Side-chain replacements in a minibinder against a DUF1033 family protein

A loop tryptophan, the second of an adjacent pair, was the landmark of the binding site on this target, a DUF1033 family protein from Carnobacteriaceae. Facing it was a helical minibinder of 83 residues. All structures and binding outcomes here were predicted, and none was measured.

Target sequence: MYQIFFTEGEYEPWWFFEDWQSLIIKKIDYPDLNDAKIAYREFTQELANQYPYQKEKEPYLAAYWCEEEMVYCESCEDDIQLFHGVMLLKDEKVLE

Starting binder: SSLHERVHRYLIQVKHYMMIVGNPKAKEFKALAKLFKNGEASIDDMDKMLDIISELIEEEKNPYIADYLKDARTMLMMFKAQQ

Predicted complex (target, then binder):
Amino acid sequence: MYQIFFTEGEYEPWWFFEDWQSLIIKKIDYPDLNDAKIAYREFTQELANQYPYQKEKEPYLAAYWCEEEMVYCESCEDDIQLFHGVMLLKDEKVLE
Amino acid sequence: SSLHERVHRYLIQVKHYMMIVGNPKAKEFKALAKLFKNGEASIDDMDKMLDIISELIEEEKNPYIADYLKDARTMLMMFKAQQ
């Protein structure tokens, strides 16, 4: 099963900390990989139009942010950047 | 934003990462990063942080995290070179 995960968190989505699934705000299932790839491109293109900053990692990992969206990090005693993530995964794992 | 600010942001994320994964040097790095934030880090303090980041890079199995750590090291080296 292929999935597109939308995440919000204090790191880009590709850090995969032990409890990373708690950051998922939306999930879409795709039985077909080609359908998932098309959808990923469309979602990332839409987010690229909404946010001034972005970073992508192969395969199919993306992060979007703006400077105004900060989160207070108690352990840091400072504000840190909020990231909007998009990932195409197979059974919750990075492709290939 | 200034180079000091950008480096501080990297160091905070590295510290937070070390705490999440339970790295044994997390408290040492936190203390050094606090000195850096306050403009009080010596060259020796910065060298200690660079050594810790280099160890993290050597041990890191996630290539995306390793790339971030390399960027953090580069940013701190750039700051140190300006001192």

That tryptophan was W15. In the starting model, the binder's helix 4 and the loop leading into it met target W14, W15 and the strand residue K57. Binder helix 1 lay across target Y11 and F17 and reached the stretch from C73 to D78. Each round made one replacement in the incumbent, meaning the best design up to that point.

1. The short version for N62→V: likely much worse binding. In the incumbent, this asparagine sat in the loop before helix 4 and hydrogen-bonded to the backbone of target W14 and W15. Valine has no polar side-chain atoms to do that job, which may be why the variant could not be placed reliably on the target.

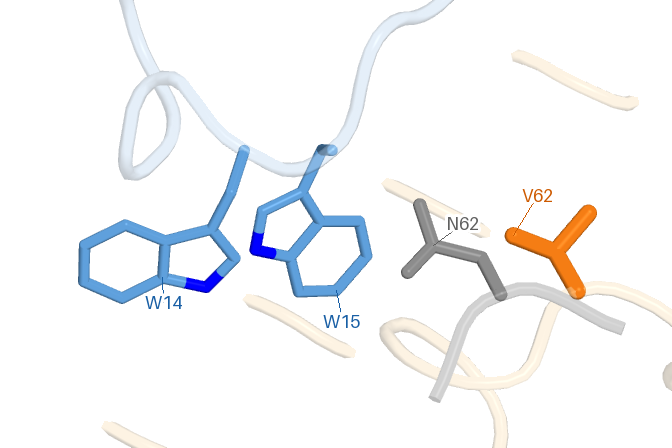
N62→V beside target W14 and W15, with the old side chain gray, the new one orange and target residues blue. In every panel, a dashed line is a polar contact in that particular model; the description keeps to bonds found in a majority of the models.

2. In terms of binding, N62→I presumably left the binder far inferior to the incumbent. No dependable model of the complex emerged. Isoleucine offered more hydrophobic surface than valine, but even beside the target's tryptophans this apparently could not make up for the hydrogen bonds to their backbone.

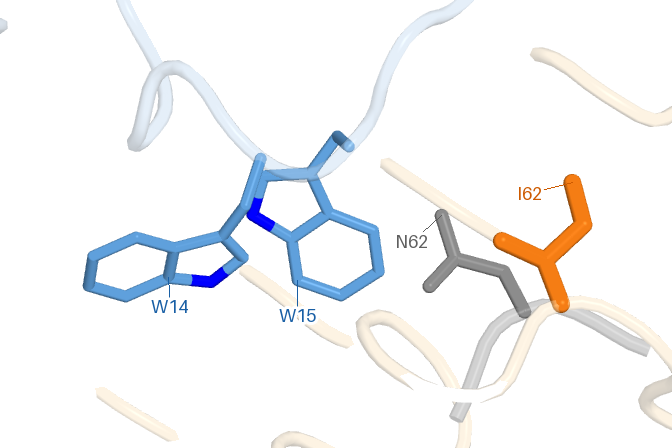
N62→I with target W14 and W15.

3. Given Y64→I, the variant was expected to fall far short of the incumbent in binding. The tyrosine, on helix 4, had rested against target W14, K57 and L61 while hydrogen-bonding to the backbone of E58. The variant's binding mode was uncertain, but a short, branched side chain plausibly lacked both the ring's reach and the hydroxyl's anchorage.

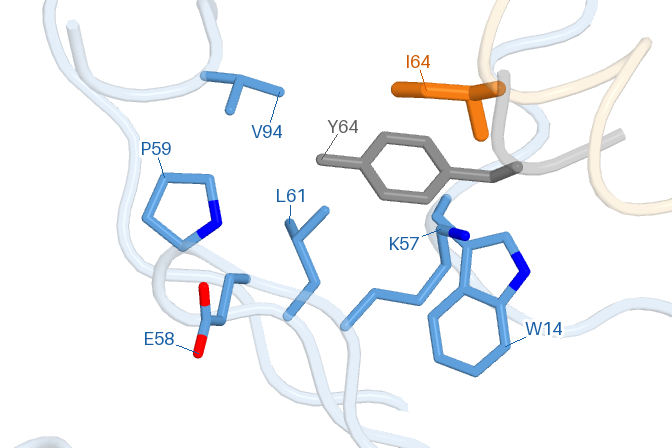
Y64→I among target W14, K57, E58, P59, L61 and V94.

4. The N62→A variant was predicted to bind much less strongly than the incumbent. It too found no convincing position on the target. Since alanine is small and unbranched, crowding alone was an unlikely explanation for the results at this loop position. What all three replacements shared was the inability to hydrogen-bond through the side chain to target W14 and W15.

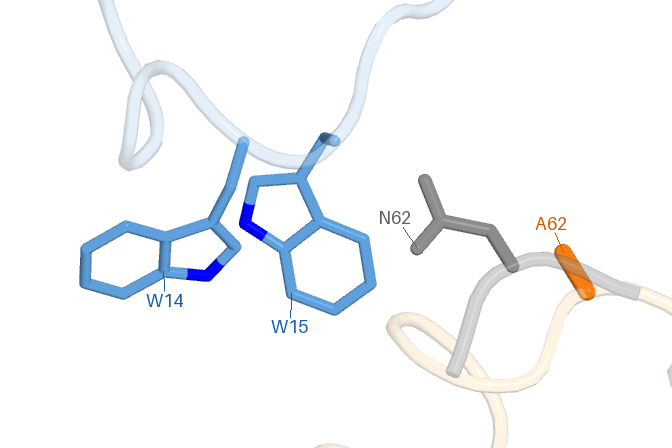
N62→A next to target W14 and W15.

5. The predicted effect of D67→A on affinity was detrimental. The aspartate on helix 4 had formed a salt bridge with target K57, whereas alanine made no lasting contact. Losing that charge pair was the simplest explanation.

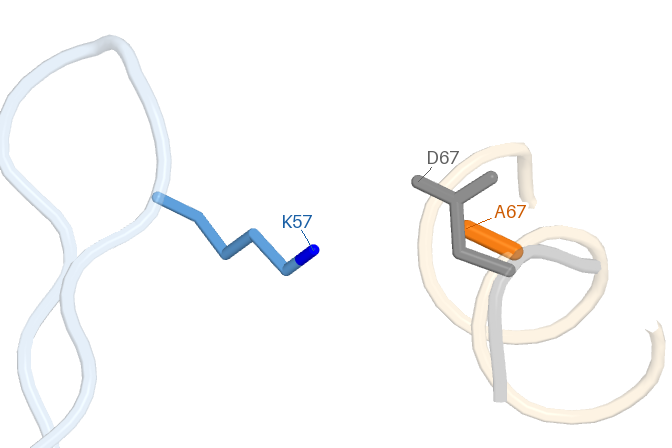
D67→A with target K57.

6. For K61→E, the short version was likely no change in binding. Neither lysine nor glutamate at this loop position engaged the target persistently, which presumably explained why a charge reversal was tolerated right next to binder N62. The replacement was not kept.

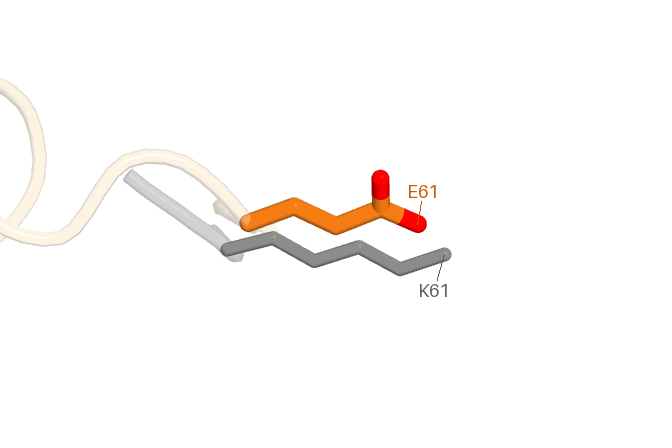
K61→E, with no target residue near enough to be drawn.

7. Y64→R presumably made the design a far poorer binder than the incumbent. Arginine is long and can donate hydrogen bonds, yet the prediction gave no trustworthy complex. It may have fitted poorly where the aromatic ring had met target W14 and L61, and it would have brought a positive charge close to target K57.

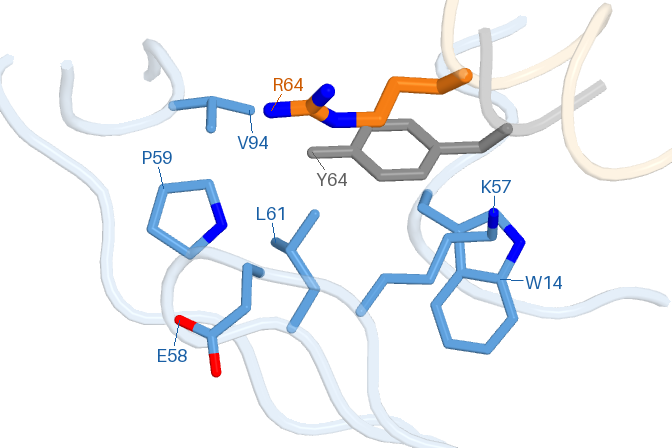
Y64→R amid target W14, K57, E58, P59, L61 and V94.

8. With D67→K, binding was expected to drop far below the incumbent's. The helix 4 salt bridge to target K57 was no longer possible, and the binder's placement became unreliable. The penalty exceeded that of alanine, suggesting that lysine added repulsion to the loss of attraction.

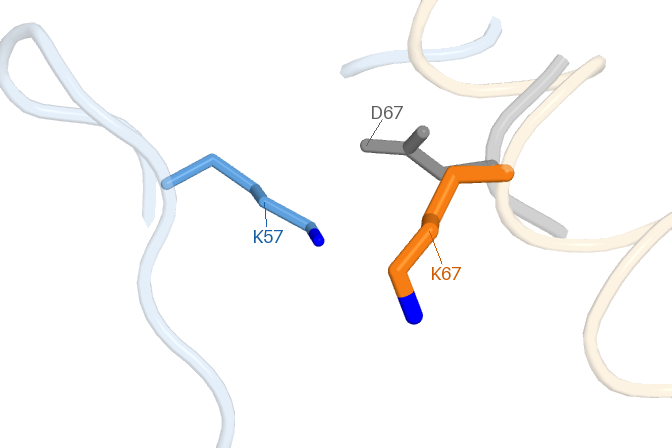
D67→K beside target K57.

9. The Y64→Q variant was computed to bind far more weakly than the incumbent, which was still the starting design. Glutamine retained hydrogen-bonding ability but had no ring to lay against target W14, K57 and L61, and no well-defined complex resulted. Aliphatic, charged and neutral polar replacements had now all fared badly, pointing to a need for tyrosine's particular shape and chemistry.

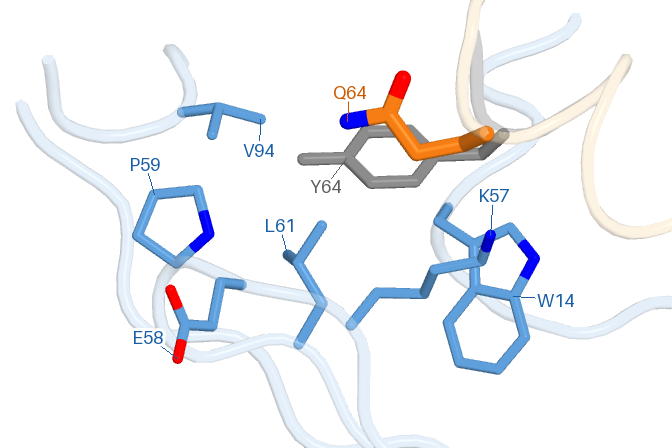
Y64→Q with target W14, K57, E58, P59, L61 and V94.

10. No appreciable effect on affinity was expected from N62→H. Histidine kept the hydrogen bond to the backbone of target W15 and leaned against that residue, although the bond to W14 was gone. Helix 1 contacts also shifted, with binder I12 meeting target I80 and binder Q13 and Y17 losing their backbone hydrogen bonds to target Y11. The contrast with valine, isoleucine and alanine supported a need for hydrogen bonding at this position. Asparagine stayed.

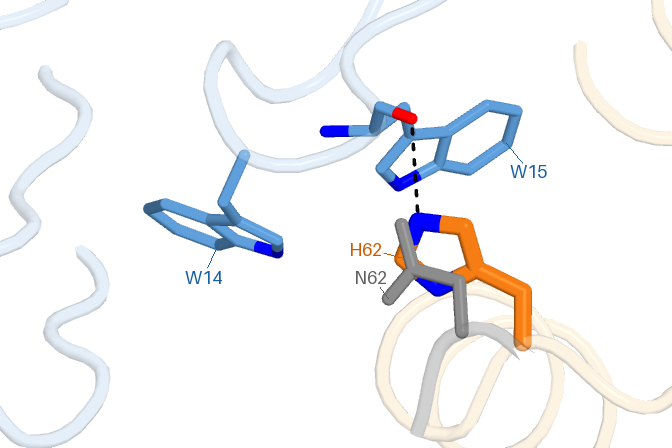
N62→H alongside target W14 and W15.

11. The short version for K15→L: likely much better binding. Both side chains reached from helix 1 to target C76, but leucine could cover the cysteine without bringing a charge into a nonpolar contact, a plausible source of the gain. Elsewhere, binder H16, K30 and K34 settled against target I80, C76 and E77, respectively, while binder Q13 let go of target Y11 and binder H16 lost a hydrogen bond to target E10. This variant became the incumbent.

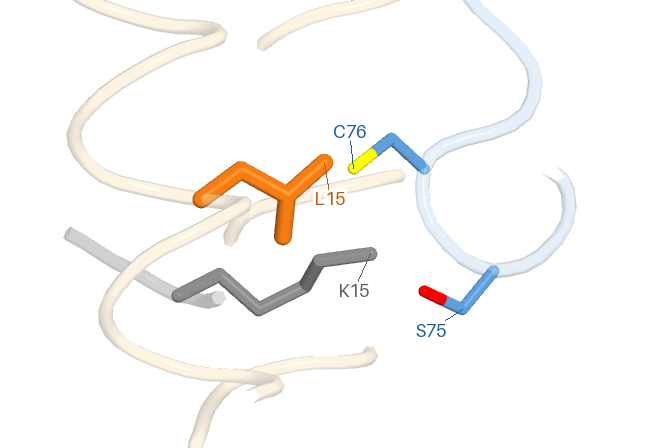
K15→L with target S75 and C76.

12. In binding terms, S1→M presumably left the design on par with the incumbent. The N-terminal serine had only grazed target E67, and methionine made fuller contact. Among other shifts, binder R9 traded its links to target D78 and D79 for a hydrogen bond to Q81. The extra contact at the chain end seemed to bring no net benefit, and serine was retained.

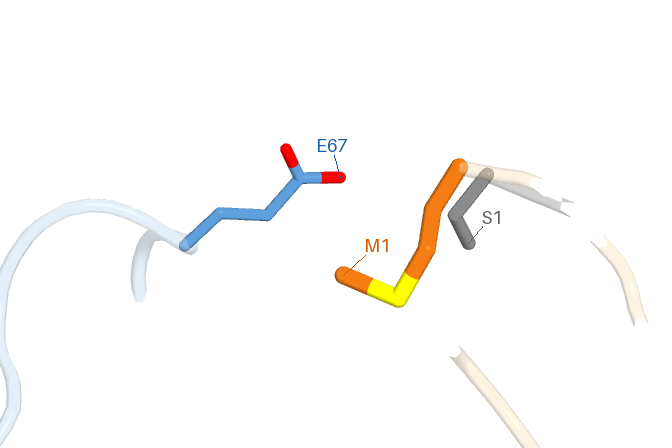
S1→M near target E67.

13. Given R9→E, the variant was expected to roughly equal the incumbent in binding. The helix 1 arginine had touched target M70, formed a salt bridge with D78 and hydrogen-bonded to the backbone of D79. Glutamate sustained none of this. Binder D71 also lost its salt bridge to target K55, while binder K30 gained contact with target E77. The contacts did not explain so neutral a result, and the incumbent stood.

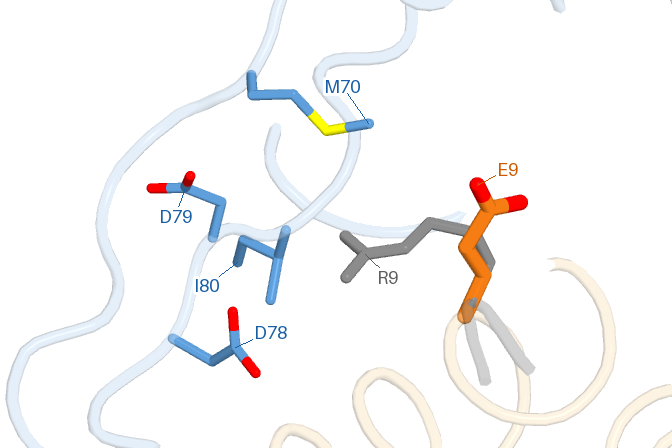
R9→E with target M70, D78, D79 and I80.

14. The Y68→D variant was predicted to bind more strongly than the incumbent. On helix 4, tyrosine had lain against target E12 and W15. Aspartate instead hydrogen-bonded to target W14 and W15 and formed salt bridges with K55 and K57, which apparently outweighed the like charge of nearby E12. Binder Q13 also moved from the backbone of target E10 to E12 and W15, and binder V21 met target F17. The replacement was carried forward together with L15.

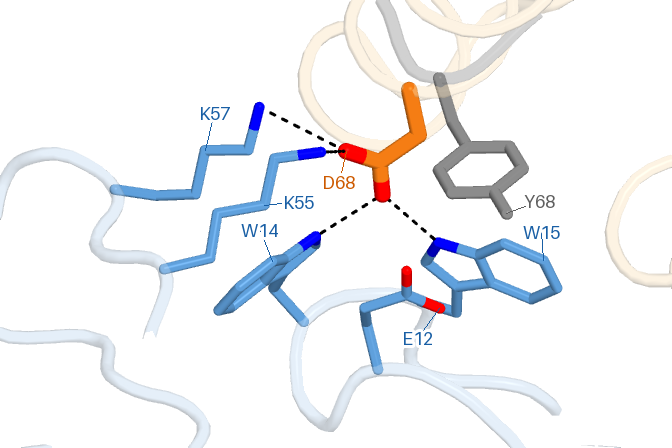
Y68→D among target E12, W14, W15, K55 and K57.

15. The modelled effect of D68→I on affinity was strongly detrimental. Isoleucine still touched target W14 and W15, but gave up the hydrogen bonds to them and the salt bridges to K55 and K57. Other losses included the bond from binder N62 to the backbone of target W14. Nonpolar contact seemed a poor substitute for the carboxylate's network, even with the repulsion from target E12 removed, and aspartate stayed.

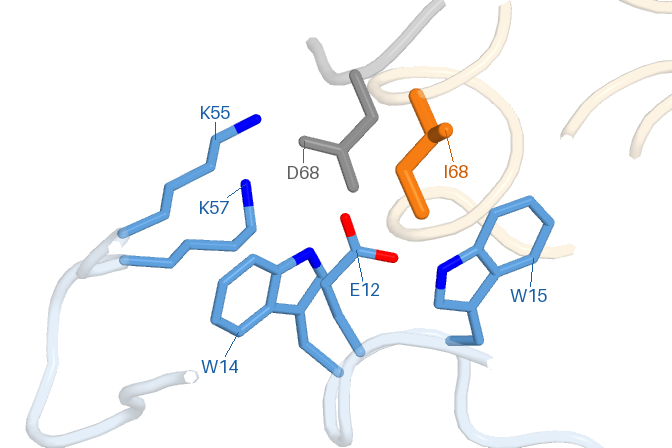
D68→I among target E12, W14, W15, K55 and K57.

16. In short, Q13→I likely made no difference to binding. At this helix 1 position, isoleucine preserved the contact with target W15 but not the hydrogen bond to E12, while binder H16 gained contact with target Y11. Either that bond was worth little or the new packing offset it. Glutamine was kept.

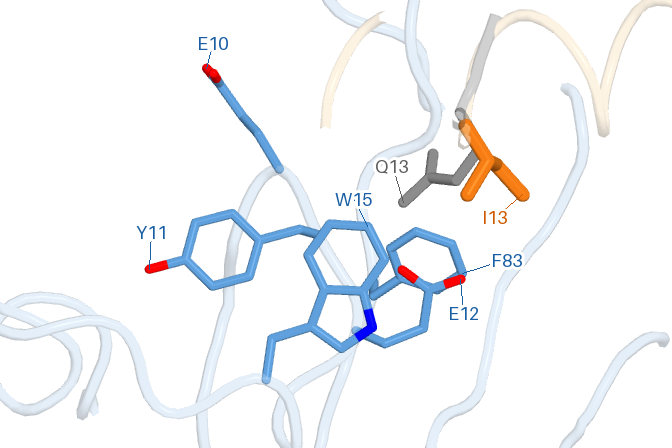
Q13→I with target E10, Y11, E12, W15 and F83.

17. S1→G presumably left binding level with the incumbent's. Glycine, like serine, merely brushed target E67, and it was not adopted. Taken with the methionine result, this suggested that side-chain size mattered little at the binder's N-terminus.

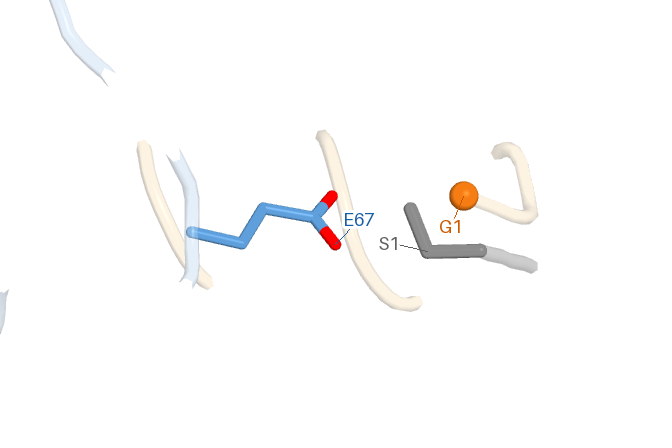
S1→G near target E67.

18. With I12→V, the variant was expected to bind about as well as the incumbent. Both side chains rested on target D78 from helix 1, so the extra carbon of isoleucine appeared dispensable. The incumbent was unchanged.

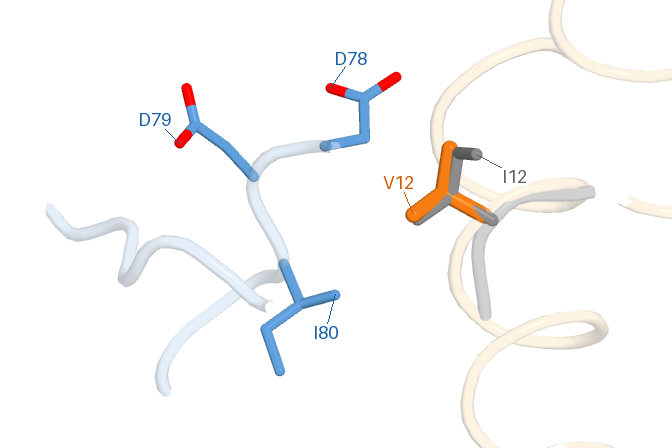
I12→V beside target D78, D79 and I80.

The best design overall was K15→L + Y68→D, which had a confidently modelled interface and was predicted to bind far better than the start.

Final binder: SSLHERVHRYLIQVLHYMMIVGNPKAKEFKALAKLFKNGEASIDDMDKMLDIISELIEEEKNPYIADDLKDARTMLMMFKAQQ

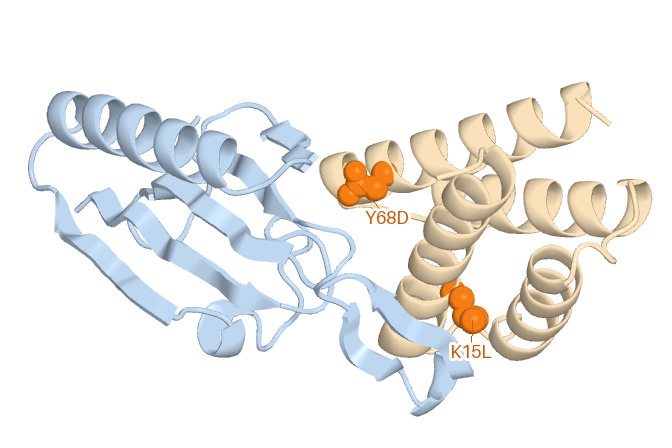
The whole final complex, with the target pale blue, the binder pale orange and the side chains from K15→L + Y68→D as orange spheres.

The predictions favored a binder that met the target's tryptophan pair with polar groups as well as packing. Binder position 62 needed a side chain able to hydrogen-bond to the target backbone there, with asparagine and histidine about equal. Position 64 favored tyrosine, its ring against target W14, K57 and L61 and its hydroxyl at the E58 backbone. Aspartate was preferred at 67, opposite target K57, and at 68, where it linked the tryptophans with target K55 and K57.

Across the site, the models strongly favored leucine over lysine at binder position 15, against target C76. Binder Y17, I20, V21 and I65 covered the target's aromatic patch of Y11, W15 and F17, and binder K30, K34 and K37 paired with target E77 or D78, though none of these was varied. Binder positions 1, 9, 12, 13 and 61 tolerated the replacements tried. The choices to avoid, on these predictions, were aliphatic side chains at 62, loss of the tyrosine at 64, removal or reversal of the charge at 67, and a hydrophobic residue in place of the aspartate at 68.